# Designing a minibinder for a phosphonate metabolism protein

The target is a phosphonate metabolism protein from Hyphomicrobiales.

Target sequence: MPQRFAIYYAPDIHEALWDRATIWLGRDPARVTFFEGGVAGIERTRLLNLTQSAGRYGFHATIKPPMALAEGQDETQLRAAIADFAASAAPVTLGPLQVADLDGFLALVPKADNPDIEDFAARVVTHFEPFRAPLDSASRSARAANGLSDRQLELLDAYGYPYVLDQFRFHMTLTDRLGPEDRTDLLEAAQIWFGPVLDTPVVLDRLALYHEPESGTPFRHVGEFALKDVPRV

Starting binder sequence: GEEERAVLLFQLEMLEEGHPKMSREEFIRKFEESVKRNVRRISRRRYEELLAEMLDWQERAKERAKYGDLII

Predicted starting complex, target first:
Amino acid sequence: MPQRFAIYYAPDIHEALWDRATIWLGRDPARVTFFEGGVAGIERTRLLNLTQSAGRYGFHATIKPPMALAEGQDETQLRAAIADFAASAAPVTLGPLQVADLDGFLALVPKADNPDIEDFAARVVTHFEPFRAPLDSASRSARAANGLSDRQLELLDAYGYPYVLDQFRFHMTLTDRLGPEDRTDLLEAAQIWFGPVLDTPVVLDRLALYHEPESGTPFRHVGEFALKDVPRV
Amino acid sequence: GEEERAVLLFQLEMLEEGHPKMSREEFIRKFEESVKRNVRRISRRRYEELLAEMLDWQERAKERAKYGDLII
Repeated sequence: MPQRFAIYYAPDIHEALWDRATIWLGRDPARVTFFEGGVAGIERTRLLNLTQSAGRYGFHATIKPPMALAEGQDETQLRAAIADFAASAAPVTLGPLQVADLDGFLALVPKADNPDIEDFAARVVTHFEPFRAPLDSASRSARAANGLSDRQLELLDAYGYPYVLDQFRFHMTLTDRLGPEDRTDLLEAAQIWFGPVLDTPVVLDRLALYHEPESGTPFRHVGEFALKDVPRV
Repeated sequence: GEEERAVLLFQLEMLEEGHPKMSREEFIRKFEESVKRNVRRISRRRYEELLAEMLDWQERAKERAKYGDLII
């Protein structure tokens, strides 16, 4: 399986939200560091078992899902395109976030609806579609076998991922899909752990490039691109 | 305990190396090395229990890496 790239939202890696999230997941994809301690009463080994996929991706919100690059495209071209897009795109208010149970997995989500979030995500998905290689038939079949609606199947075929455009919901994944007891325990732990940083409103003020060098390996946070009028680091 | 630490250090190493792409044989060898390095005494039954948990952990990750991009 070829390498993949994703265009995500991730907070500034120097902010408290990033620190809390990378310790929670046990892995910082930007600094390539790991954490051994338990979190809010949950032992690290248990937390690793319940955040296995979330930890492999690293802390993020999906804007353009992971994709192999189309023939003729490479990382340099993708980075240049993201920089150009970001330079002309206004930041989007996310507001305060909250811990939510999204049909069996925990995530941070905005407390208030803002249609600008969905509009921004839709613009990114459509703008960067020329960079996406088509799914092979095995990958397409595997994704289609998840009980998708007709609309979600249509989007899977058009964009390689079903939860885009009118099916998109902004979230920052904290866990894998959990059974009932683990959901209760981890919800309580996540409220305790993230509580100190959740009252601070968040702005979607940058895009991040994440890279999976080889299928099944950890994603790495390899680029950050400030949106319009946001100071660059 | 020693056993919990050996499992933890193994899991962290496996996350860094990208264990879904690693062969079952290499995964088992790495687990054995971690237990040997970090645990002075372990019963065969307990070793097999921990190994089974880690093999299940790898198998779940392999399935997610192959098919599981829908929860991201």

Every structure and binding outcome here is computed rather than measured.

## The binder's tip and first helix

In the first trial, I72N is predicted to improve binding. The binder's C-terminal Ile72 rests against the target's Tyr57, Thr62, Pro66 and Tyr161. Asn72 stays against Tyr57, meets the target's Thr173 and hydrogen-bonds to Ser53, while its backbone hydrogen bond moves from the target's His171 to Thr62. A site so rich in hydroxyl groups may suit an amide better than a hydrocarbon. This variant becomes the baseline, the design on which further mutations are made and judged.

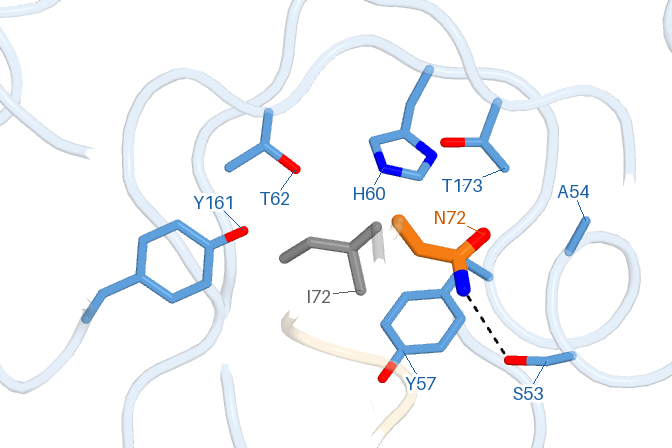
I72N, with the old side chain in gray, the new one in orange, and target residues including Ser53, Tyr57 and Thr62 in blue. Here and below, any dashes link polar atoms that lie close in one sampled model; the description keeps to bonds found in a majority of the models.

The L15F variant is predicted to show weaker binding than the baseline. Leu15, on the binder's first helix, touches the target's Arg27 and Gly55, and phenylalanine adds Phe34 and Arg56. However, the binder's Leu12 loses contact with the target's Leu48, so the larger ring may disturb neighboring packing. Leu15 stays.

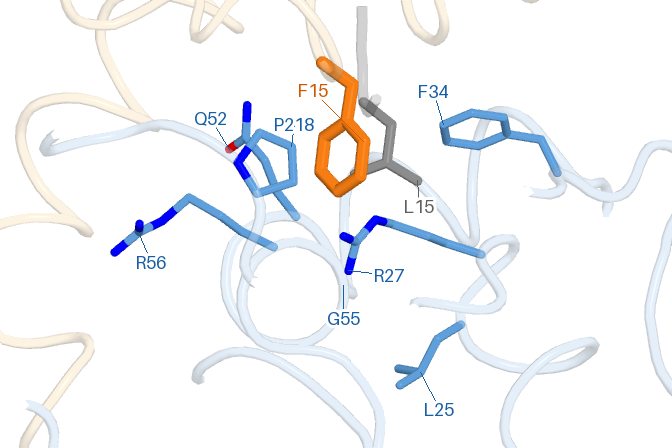
L15F among the target's Arg27, Phe34, Gly55 and Arg56.

Following N72H, the target is predicted to be bound less well than by the baseline. His72 retains asparagine's hydrogen bonds and adds packing against the target's Ser53 and Ala54. The contacts do not explain the decline, and Asn72 is kept.

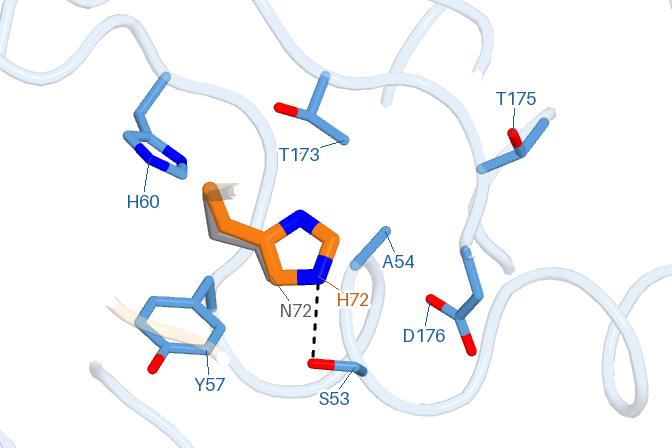
N72H beside the target's Ser53, Ala54, Tyr57 and Thr173.

As for L12V, the binder is expected to end up binding about as well as before. Leu12 touches the target's Phe34 and Leu48, whereas the shorter valine reaches only Phe34. Losing Leu48 here seems affordable, so that loss alone is unlikely to explain L15F. The baseline is unchanged.

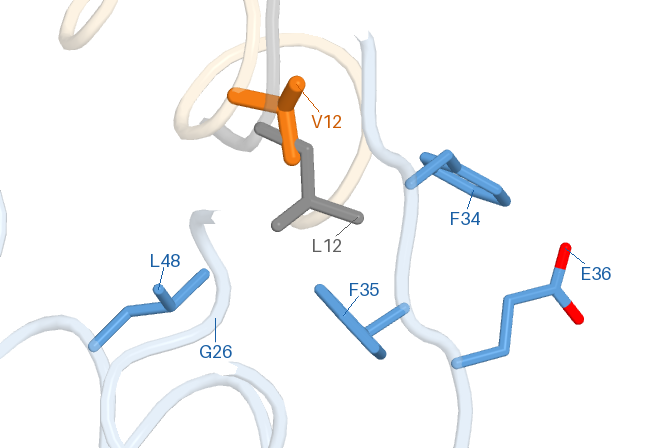
L12V near the target's Phe34 and Leu48.

If L12I is applied to the binder, predicted binding stays flat. Isoleucine likewise keeps the target's Phe34 and gives up Leu48, which the binder's Leu15 now contacts. Position 12 appears to tolerate several aliphatic shapes, and leucine remains.

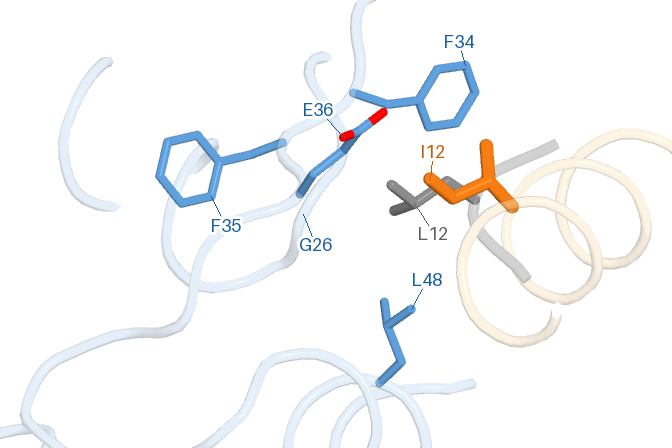
L12I with the target's Phe34, Glu36 and Leu48.

As far as binding the target goes, L15I is predicted to be neutral. The side chain trades the target's Arg27 and Gly55 for Leu48, and the binder's Glu16 loses its salt bridge to Arg27. A residue of leucine's size seems easier to accommodate here than phenylalanine, but the mutation is not carried forward.

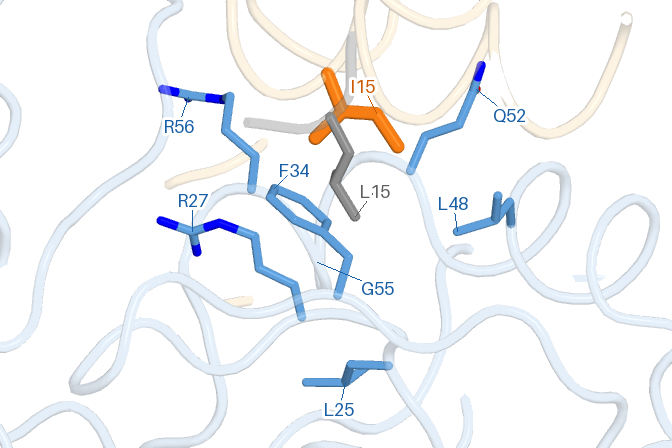
L15I among the target's Arg27, Leu48 and Gly55.

E13M is expected to make no difference to binding. The binder's Glu13 only grazes the target's Phe34, and methionine finds no lasting partner, which suggests that this position contributes little to the interface. Glu13 stays.

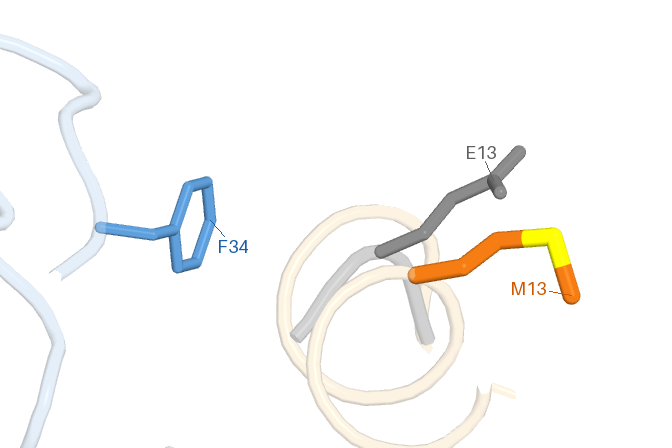
E13M near the target's Phe34.

## The third helix and the loop after the first

The D69T variant is predicted to show far weaker binding than the baseline. Asp69, on the binder's third helix, forms salt bridges with the target's Arg4 and Arg143 and hydrogen-bonds to Tyr57. With threonine, the binder cannot be placed reliably on the target, so its new contacts are unknown. The likely cause is the loss of a negative charge between the arginines, and Asp69 is retained.

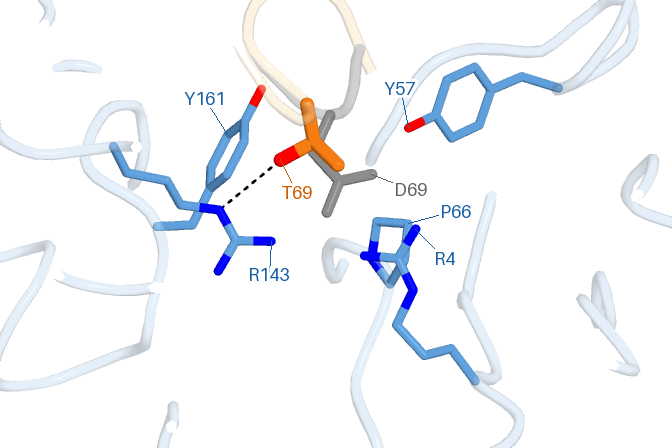
D69T with the target's Arg4, Tyr57 and Arg143.

Following K21N, the target is expected to be bound about as well as by the baseline. Lys21, in the binder's loop, makes a salt bridge with the target's Glu214. Asparagine instead hydrogen-bonds to the backbone of the target's Ser215, perhaps an even exchange. The baseline keeps lysine.

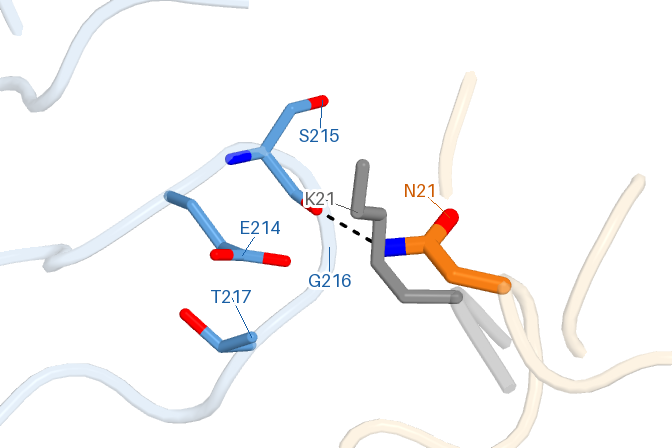
K21N beside the target's Glu214, Ser215 and Gly216.

As for R64Q, the binder ends up with better predicted binding. Arg64 forms a salt bridge with the target's Asp176 and hydrogen-bonds to Gln52 and the backbone of Asn49. Gln64 hydrogen-bonds to Gln52 and Asp176 and lies against the target's Ser53, while the binder's Arg60 takes over the bond to Asn49. The binder's His19 and Trp57 also gain hydrogen bonds to Gln52. The shorter amide may leave room for a better-fitting polar network, and R64Q joins I72N in the baseline.

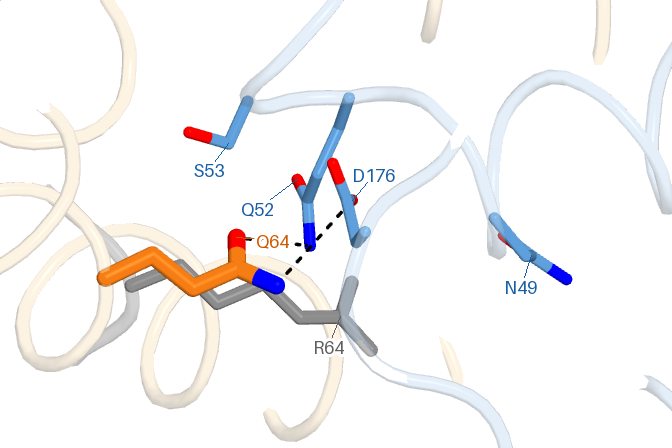
R64Q among the target's Asn49, Gln52, Ser53 and Asp176.

If G18N is applied to the binder, binding is expected to go down. Gly18 makes only glancing contact with the target's Gly216 to Pro218. Asparagine presses against Gly216 and Thr217 and hydrogen-bonds to the Ser215 backbone, but the binder's Lys21 loses its packing against the target's Glu214 and Thr217. The loop may need glycine's small size or backbone freedom, and Gly18 stays.

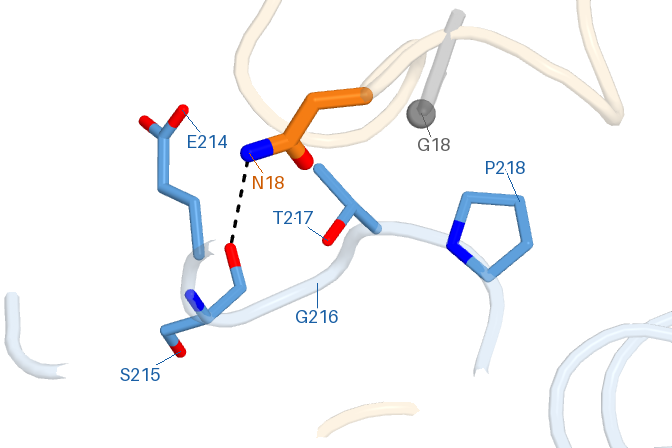
G18N alongside the target's Ser215, Gly216 and Thr217.

## Along the third helix and across the interface

As far as binding the target goes, W57S together with Q64L is predicted to be highly detrimental. The binder's Trp57 lies against the target's Asn49 and Gln52, whereas serine holds no consistent contact. Leu64 touches Gln52 but cannot make glutamine's side-chain hydrogen bonds. The whole binder shifts, and its Arg5 loses a salt bridge to the target's Glu36. The missing ring, the missing amide or both could be responsible, and neither mutation is kept.

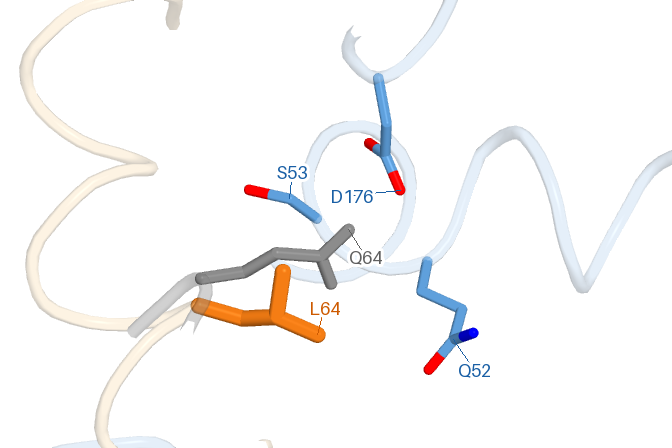
Q64L with the target's Gln52, Ser53 and Asp176.

K21T combined with L70D is predicted to impair binding. Thr21 gives up lysine's salt bridge to the target's Glu214. The binder's Leu70 nestles among the target's Arg143, Asn146, Tyr161, Pro162 and Tyr163, while Asp70 forms a salt bridge with Arg143 but packs only against Tyr163. That partly aromatic patch plausibly prefers a hydrophobic residue, although this trial cannot separate the mutations. Both are set aside.

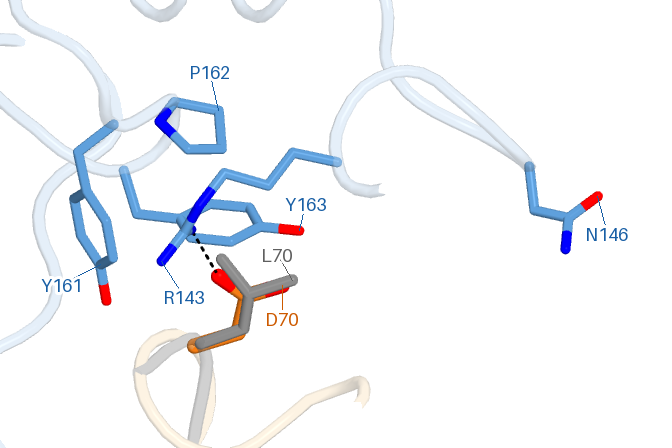
L70D among the target's Arg143, Tyr161, Pro162 and Tyr163.

The variant with W57F and A61G is predicted to show far stronger binding than the baseline. The binder's Phe57 preserves tryptophan's packing against the target's Asn49 and Gln52, though it drops the side-chain hydrogen bond to Gln52. Position 61 only brushes Gln52, as either alanine or glycine. Elsewhere, the binder's Gln11 moves its hydrogen bond from Asn49 to the backbone of the target's Thr45, and the binder's Arg60 gains packing against Asn49. Smaller residues may let the helices settle more comfortably, but the contacts do not clearly account for so large a gain, and neither mutation can be credited alone. Both enter the baseline.

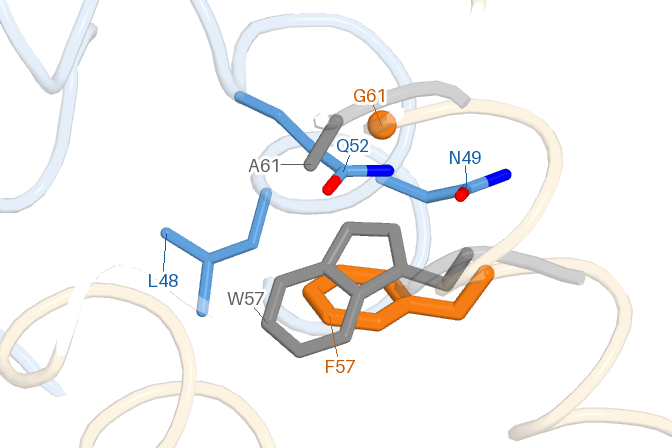
W57F and A61G near the target's Leu48, Asn49 and Gln52.

Following Y67D, the target is predicted to be bound about as well as by the baseline. The binder's Tyr67 leans on the target's Arg177, and aspartate replaces that packing with a salt bridge. Arginine can partner either a ring or a carboxylate, apparently to similar effect here. Tyr67 stays.

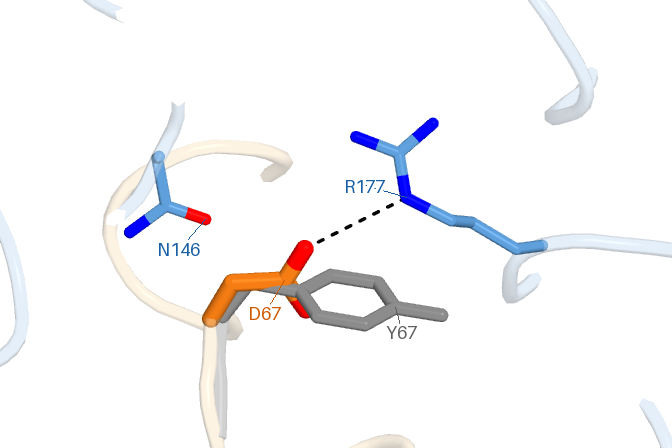
Y67D beside the target's Asn146 and Arg177.

As for E16Q with Y67L, the binder is expected to end up binding worse. Glu16 has a salt bridge to the target's Arg220, which neutral glutamine exchanges for contact with Phe34. Leu67 still touches the target's Arg177, but the binder's Leu70 loses its backbone hydrogen bond to the target's Tyr161. These lost polar interactions may matter, though either mutation could be the cause. Neither is adopted.

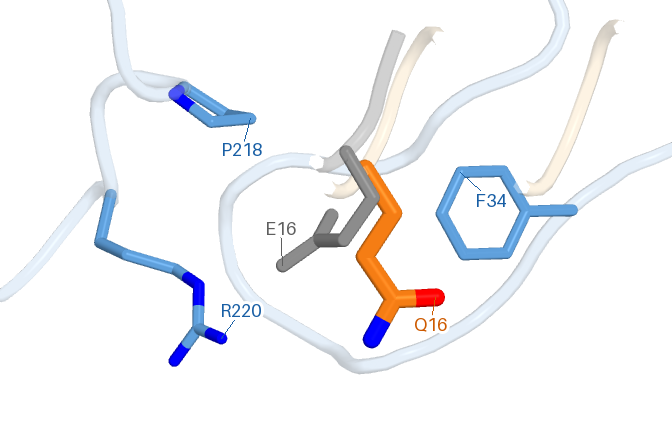
E16Q with the target's Phe34, Pro218 and Arg220.

## The whole interface

The best design carries I72N, R64Q, W57F and A61G. Its interface is modelled with confidence, and it is predicted to bind far better than the starting binder.

Final binder sequence: GEEERAVLLFQLEMLEEGHPKMSREEFIRKFEESVKRNVRRISRRRYEELLAEMLDFQERGKEQAKYGDLIN

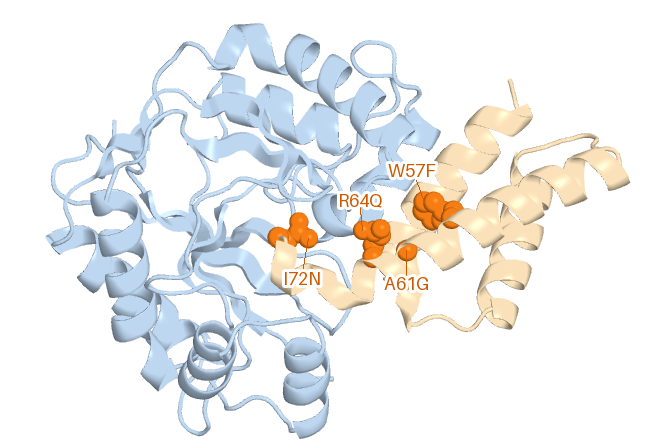
The final complex, with the target in pale blue, the binder in pale orange and the side chains that differ from the start as orange spheres.

The predictions favor a binder anchored by its third helix and tip. Position 69 appears to need an acid between the target's Arg4 and Arg143, and position 72 does better with asparagine than with isoleucine or histidine. At position 64, near the target's Asp176, glutamine is preferred to arginine. Paired mutations suggest, less directly, a hydrophobic residue at 70 and phenylalanine at 57 together with glycine at 61.

The binder's positions 12, 13, 21 and 67 tolerate the single mutations tried, and position 15 accepts leucine or isoleucine. The predictions argue against phenylalanine at 15, asparagine in place of Gly18, and the pairs K21T with L70D and E16Q with Y67L. Above all, they disfavor losing Asp69, or removing the ring at 57 along with the amide at 64.